User: The target is a DUF2267 domain-containing protein: MTVPSTFVHASRDLERFLLDARDELSHATTHQTWQSVLAVLVTFPARLTAEQGLVFADALPPLLAAMFLQDWDRSQPPKPFAGRAELAREAMAFRGDHNIIPESGIADVARALRRHVEPQAFERALAELPPGARAFWAVE
The starting binder is a nanobody: EVQLVESGGGLVQAGESLRLSCAASGSTSNIVMAGWYRQPPGKQREGVAAITVLGAEIYAESVKGRFAISKANAKNTVYLQMNSLRPEDTAVYYCKVWKAHGSYWGQGTQVTVSS

In silico complex, binder last:
């Protein structure tokens, strides 16, 4: 799925985030970057209940929150959190023909995202989520 | 800037229905999502439902099947239809709207469900 062009063109906050994420991921374009961000935002919410997803969405920049909720598949029970390597492989498999997220992609996106959220609110949100959530968004 | 006004709350009996409305005014362009939260007595505010600009709907498990979120873009209004109400649904209900550059809360409307 591609980012609707009206969202990208209408939001300076989303653009600033995508430029930061592009640099962390070492991508050439914001289009490549958006595909990697989507891979992370499909992988992470697969571990959340609907209530937990609303908690997480409330801590995100608004357009990212809307985009993650838009395509969030809630047809299956939440998956358990897994180790970072397994989660990275899941993110890499998301639309494999179109997604070039590197093995470090979860951490790369996390570093960018943490610069674009209110830090205390983000940590409070993670504290309400399953224990693996904090590890998922951990950065060095 | 956006102003949000909730209405439709009140006192009802268990099993009855209420419809909450949230009318948005001011700079309503670029709204990307709207939602309803509630704060039960003595508890933290919790998410109830959300709807994205493209129409995806999210519901807390405790209300799924009983509550329905919808929007009327022409009226800049978001609704929460609450059916089969239970005493546990008693709370102050807040509307929240996300714009591309920030979010806004309403003042809240009380819903009380007696048994």
């Amino acid at each position: 799925m591609t980012v609707p062009s009206t969202f990208v063109h209408a939001s300076r906050d989303l653009e600033r985030f995508l430029l930061d994420a592009r640099d962390e991921l070492s991508h050439a374009t914001t289009h490549q970057t958006w595909q990697s961000v989507l891979a992370v935002l499909v992988t992470f919410p697969a571990r959340l209940t609907a209530e937990q997803g609303l908690v997480f969405a409330d801590a995100l920049p608004p357009l990212l929150a809307a985009m993650f909720l838009q395509d969030w598949d809630r047809s299956q029970p939440p998956k358990p959190f897994a180790g970072r390597a397994e989660l990275a492989r899941e993110a890499m498999a998301f639309r494999g023909d179109h997604n070039i997220i590197p093995e470090s992609g979860i951490a790369d996106v996390a570093r960018a995202l943490r610069r674009h959220v209110e830090p205390q609110a983000f940590e409070r949100a993670l504290a309400e989520l399953p224990p693996g959530a904090r590890a998922f968004w951990a950065v060095e | 800037e956006v102003q949000l006004v909730e209405s439709g709350g009140g006192l009802v009996q268990a099993g009855e229905s209420l419809r909450l409305s949230c009318a948005a005014s001011g700079s309503t362009s670029n709204i990307v999502m709207a939602g309803w939260y509630r704060q039960p007595p003595g508890k933290q505010r919790e998410g109830v439902a959300a709807i994205t600009v493209l129409g995806a709907e999210i519901y807390a498990e405790s209300v799924k099947g009983r509550f329905a979120i919808s929007k009327a873009n022409a009226k800049n209004t978001v609704y929460l239809q609450m059916n089969s109400l239970r005493p546990e649904d008693t709370a102050v209900y807040y509307c929240k709207v996300w714009k591309a550059h920030g979010s806004y809360w309403g003042q809240g409307t009380q819903v009380t469900v007696s048994s």
How does it sit on the target?

Model: Every structure and binding outcome here is computed, not measured. Residues are numbered sequentially along each chain, not by an antibody scheme.

The nanobody covers a mostly helical surface. Its Val32 and Met33 in CDR1, with Trp98 and Ala100 in CDR3, lie over a nonpolar patch of target Pro62, Leu63, Ala65, Ala66 and Leu69. In CDR2, Thr52 hydrogen-bonds to target Gln70, Val53 meets target Phe7, and Ile58 rests against target Leu54, Leu69, Trp72 and Arg74. CDR3's Lys96 forms a salt bridge with target Asp58. Each mutant is built on the best design so far, the template.

User: What do E57R, I58T and H101Y do?

Model: Predicted binding is essentially unchanged, so the template stays. Binder Arg57 loses a backbone hydrogen bond to target Arg74, the smaller Thr58 keeps only target Leu54, and Tyr101 gives up target Ala10 and Ser11. New contacts may compensate, including a hydrogen bond from binder Tyr37 to the backbone of target Leu54.

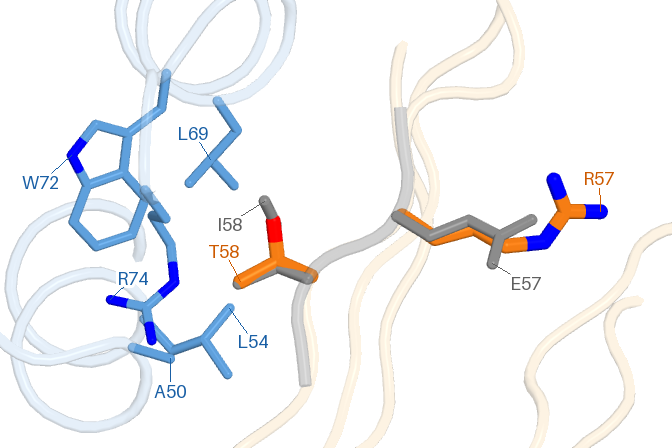
I58T and E57R, with old side chains gray, new ones orange, and target residues including Leu54, Trp72 and Arg74 blue. These views use one predicted model apiece and draw its polar contacts as dashes; the text follows the consensus of the predictions, so the two can differ.

User: And A56K alone?

Model: This swap is expected to enhance affinity, and it enters the template. Like alanine, Lys56 in CDR2 lies against target Gln70, but it also hydrogen-bonds to the backbone of target Trp72. That longer polar reach plausibly explains the gain. Elsewhere, binder Tyr37 bonds to target Leu54's backbone, while binder Val32 leaves target Pro62.

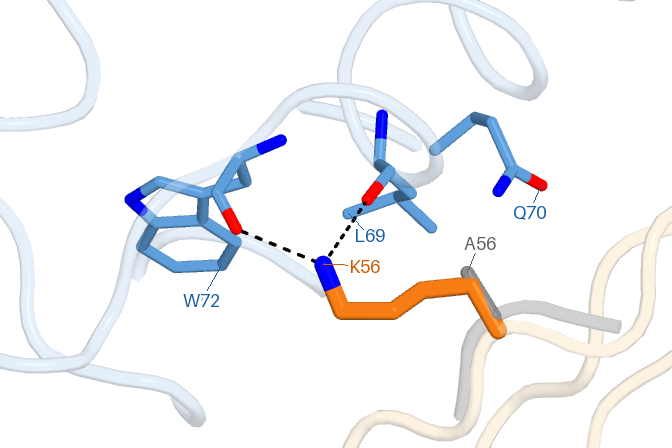
A56K beside target Leu69, Gln70 and Trp72.

User: What about T52V, K96D and G102P?

Model: Predicted binding is sharply reduced. No reliable binding mode emerges, so any explanation is an inference from the old contacts. Valine lacks the hydroxyl that binder Thr52 offers target Gln70, and Asp96 would face target Asp58 with a like charge.

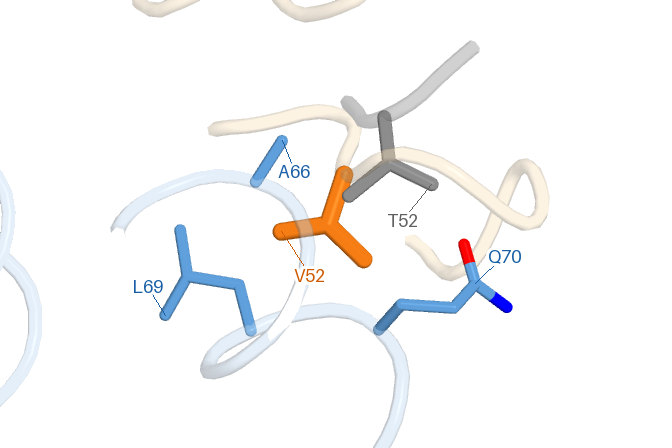
T52V overlaid on the template's pose, near target Ala66, Leu69 and Gln70.

User: How do G55F, K56M and G102V fare?

Model: The mutant is predicted to bind far more weakly, and its placement is uncertain. Methionine cannot make binder Lys56's side-chain bond to target Trp72. Both binder glycines only graze the target, but replacing them might strain their loops.

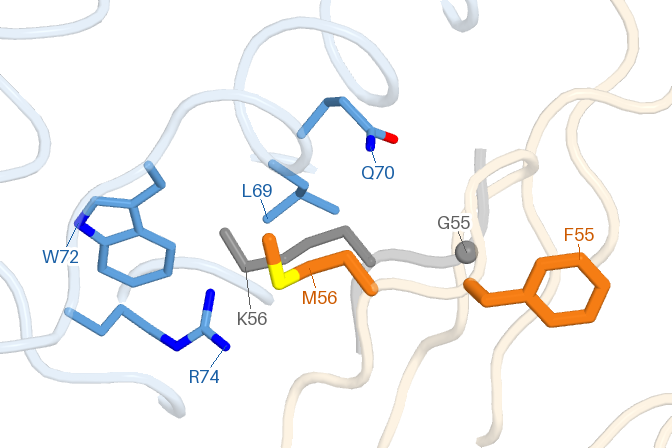
K56M and G55F with target Leu69, Gln70, Trp72 and Arg74.

User: What happens with L54Q, K96P and K99W?

Model: Together they are expected to reduce affinity greatly, leaving no trustworthy pose. In the template, binder Leu54 leans on target Gln70, and Lys99 only brushes target Pro62. Pro96 removes the salt bridge to target Asp58 and may distort the base of CDR3, though its share cannot be separated.

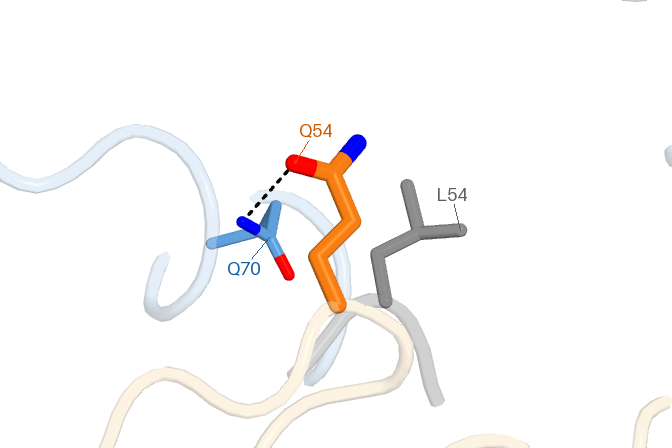
Binder swap L54Q beside target Gln70.

User: And V32F, K56Y and A100Q?

Model: Predicted binding falls steeply, with no dependable complex. The template's small Val32 fits against target Phe7, Leu63 and Ala66, and its Ala100 against target Ser11 and Leu63, so larger residues may crowd this patch. Tyr56 may also forfeit the bond to target Trp72.

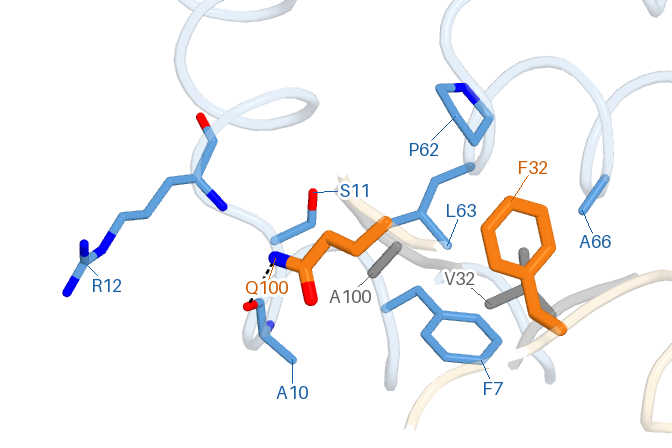
V32F and A100Q among target Phe7, Ser11, Leu63 and Ala66.

User: What does G102N do by itself?

Model: Predicted binding stays about level, and the swap is not kept. Asparagine, like glycine, only skims target Pro62. Binder His101 gains a hydrogen bond to target Asp13, while Thr52 loses touch with target Leu69. Glycine therefore seems not to be essential at this CDR3 position.

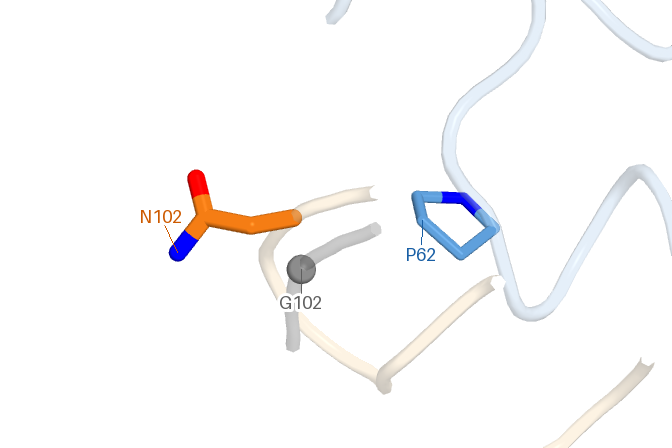
G102N next to target Pro62.

User: And M33R?

Model: This single swap is expected to reduce affinity severely, and the nanobody can no longer be placed reliably. Binder Met33 rests on target Ala65, Ala66 and Leu69. Arginine probably brings a bulky charged group onto a surface with nothing to neutralize it.

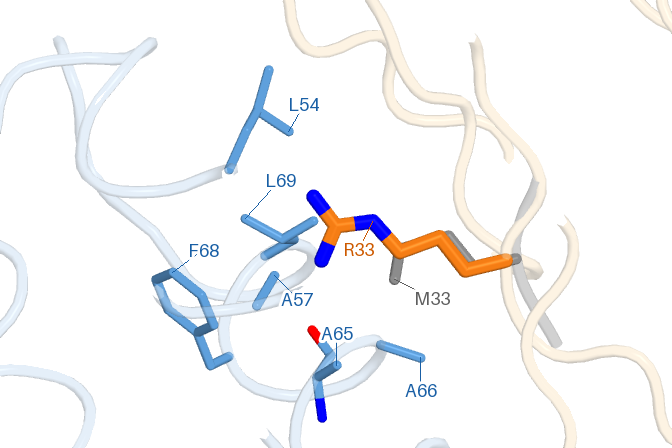
M33R overlaid on the template's pose, near target Ala65, Ala66 and Leu69.

User: What comes of T52I, I58L and K96P?

Model: Much weaker binding is predicted, without a credible pose. The mutant loses the side chains that bond to target Gln70 and Asp58, a likely cost. Binder Leu58 remains hydrophobic, but its different branching may alter the fit against target Leu54, Leu69 and Trp72.

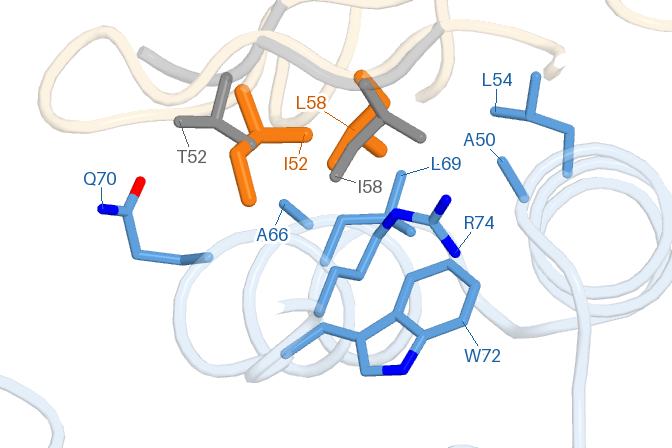
I58L and T52I overlaid on the template's pose, with target Leu54, Leu69, Gln70 and Trp72.

User: How about T52K, L54I and K96R?

Model: Predicted binding is greatly reduced, and the arrangement is unresolved. Arg96 keeps the positive charge that pairs with target Asp58, so that charge alone does not secure the interface. Its shape may fit poorly, or binder Lys52 and Ile54 may disturb the packing around target Gln70.

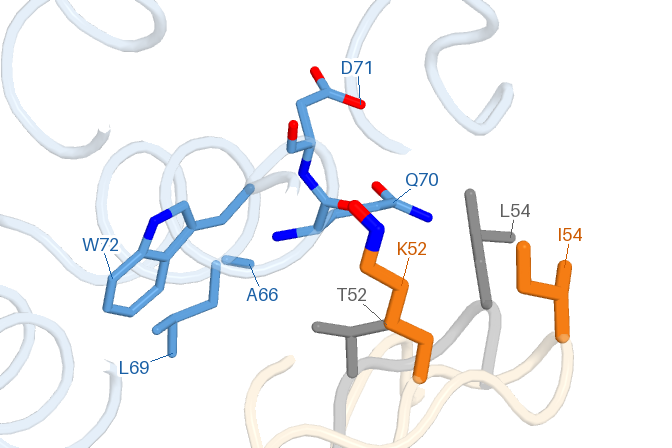
T52K and L54I near target Leu69, Gln70 and Asp71.

User: What do I58V, K99S and A100S give?

Model: This mutant is predicted to bind more tightly and becomes the template. Binder Val58 keeps target Leu54 and Trp72 but releases Leu69. Ser99 remains marginal, and Ser100 holds target Leu63 but loses a backbone bond to target Ser11. Meanwhile, binder Trp98 gains packing against target Ala57 and a hydrogen bond to its backbone. The swaps may jointly let that ring settle better.

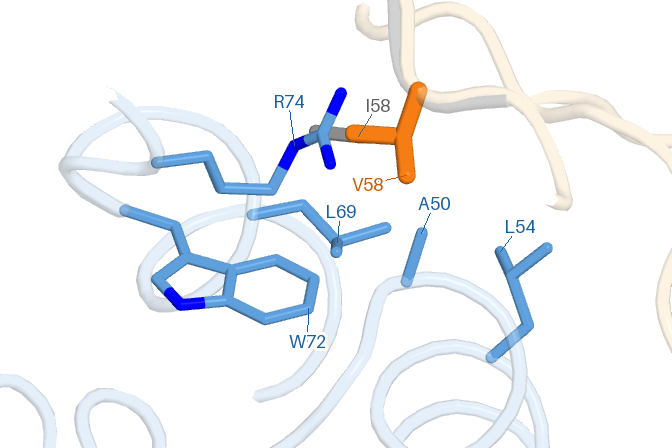
I58V with target Leu54, Leu69 and Trp72.

User: And A50R, W98S and S100T?

Model: These are expected to reduce affinity heavily, and no convincing pose remains. Serine cannot cover target Ala57 and Pro62 as binder Trp98 does. Binder Ala50 lies just within reach of target Leu54 and Leu69, probably a poor home for arginine. Thr100's effect beside target Leu63 is unclear.

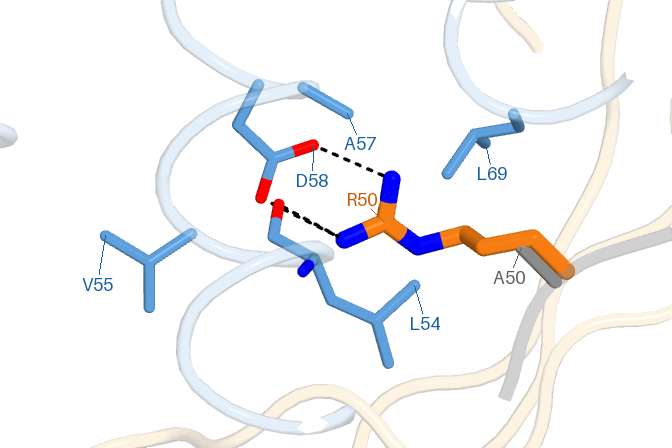
Binder swap A50R near target Leu54, Asp58 and Leu69.

User: What about N30G, M33A and V53F?

Model: Predicted binding is improved, and all three join the template. Binder Phe53 keeps valine's contact with target Phe7 and adds Met67, a good partner for an aromatic ring. Ala33 retains only target Ala66, while binder Trp98 picks up target Ala65. Position 30 in CDR1 has no lasting contact either way. The added nonpolar packing may explain the gain, but no swap is tested alone.

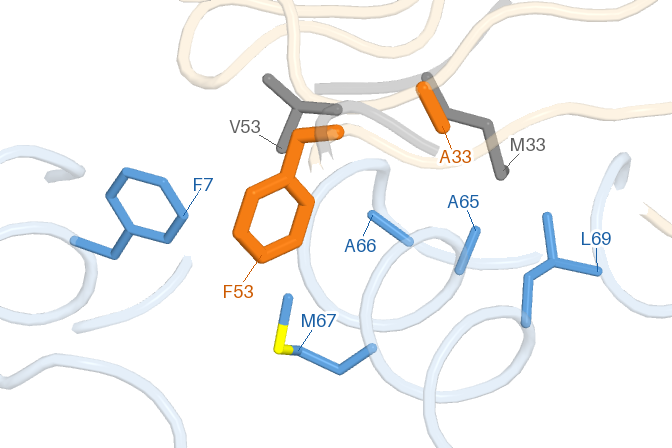
M33A and V53F with target Phe7, Ala65, Ala66 and Met67.

User: How do A33S, Y59N and S99V fare?

Model: The mutant is predicted to bind much more weakly. Binder Ser33 hardly reaches target Ala66, and positions 59 and 99 remain peripheral. Binder Val32, Lys56 and Val58 lose their packing against target Ala66, Gln70 and Leu54, respectively, although binder Leu54 gains a backbone bond to target Gln70. A hydroxyl on the nonpolar patch may contribute to this loosening.

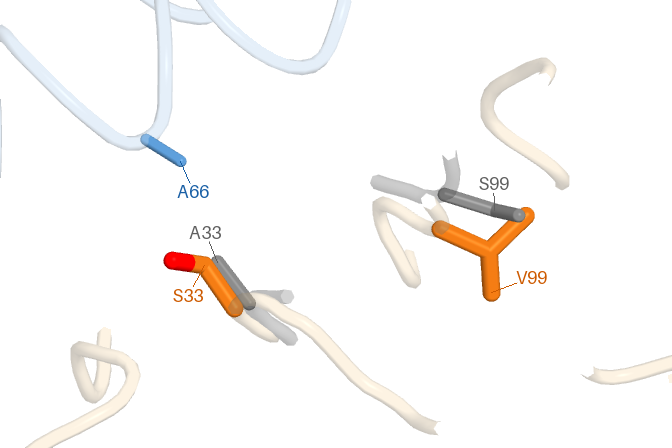
A33S and S99V, with target Ala66.

User: And T52H, G55L and S99G?

Model: Predicted binding is strongly reduced, with no well-defined complex. Histidine may be too large for binder Thr52's place against target Leu69 and Gln70. Binder Gly55 and Ser99 make little or no contact, so any effect there might come through loop shape.

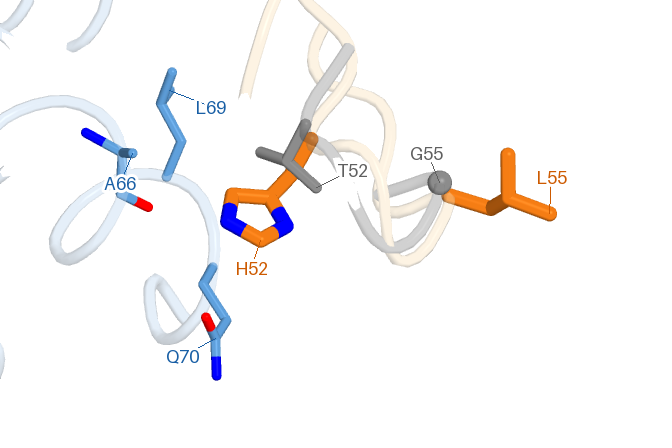
T52H and G55L near target Ala66, Leu69 and Gln70.

User: Which design is best overall?

Model: The template carrying N30G, M33A, V53F, A56K, I58V, K99S and A100S: EVQLVESGGGLVQAGESLRLSCAASGSTSGIVAAGWYRQPPGKQREGVAAITFLGKEVYAESVKGRFAISKANAKNTVYLQMNSLRPEDTAVYYCKVWSSHGSYWGQGTQVTVSS
It is predicted to bind far more tightly than the starting design, with a confidently modelled interface.

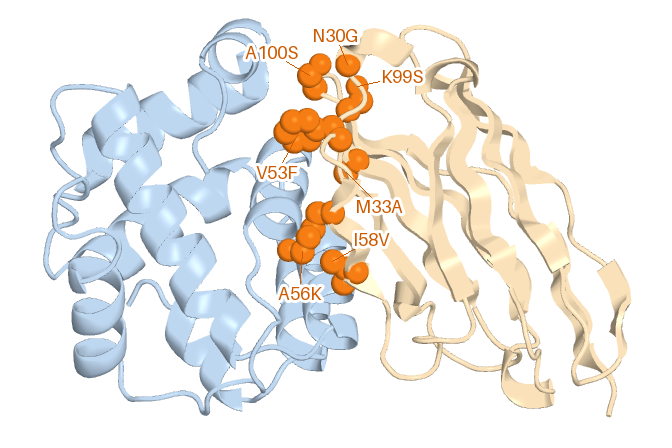
The final complex, with the target pale blue, the binder pale orange and side chains that differ from the start as orange spheres.

User: What does this target want from a binder?

Model: The predictions favor nonpolar coverage held by a few polar anchors. On the binder, that means compact Val32 and Ala33 over target Ala66, aromatic Phe53 against target Phe7 and Met67, Val58 against target Leu54 and Trp72, and Trp98 across target Ala57, Pro62 and Ala65. The anchors run from binder Thr52 to target Gln70, Lys96 to target Asp58, and Lys56 and Tyr37 to the target backbone.

The clearest thing to avoid is arginine at binder position 33. The predictions also favor keeping Thr52, Lys56, Lys96 and Trp98, and avoiding bulk at binder positions 32 and 50, though those warnings come from mutants with several swaps at once.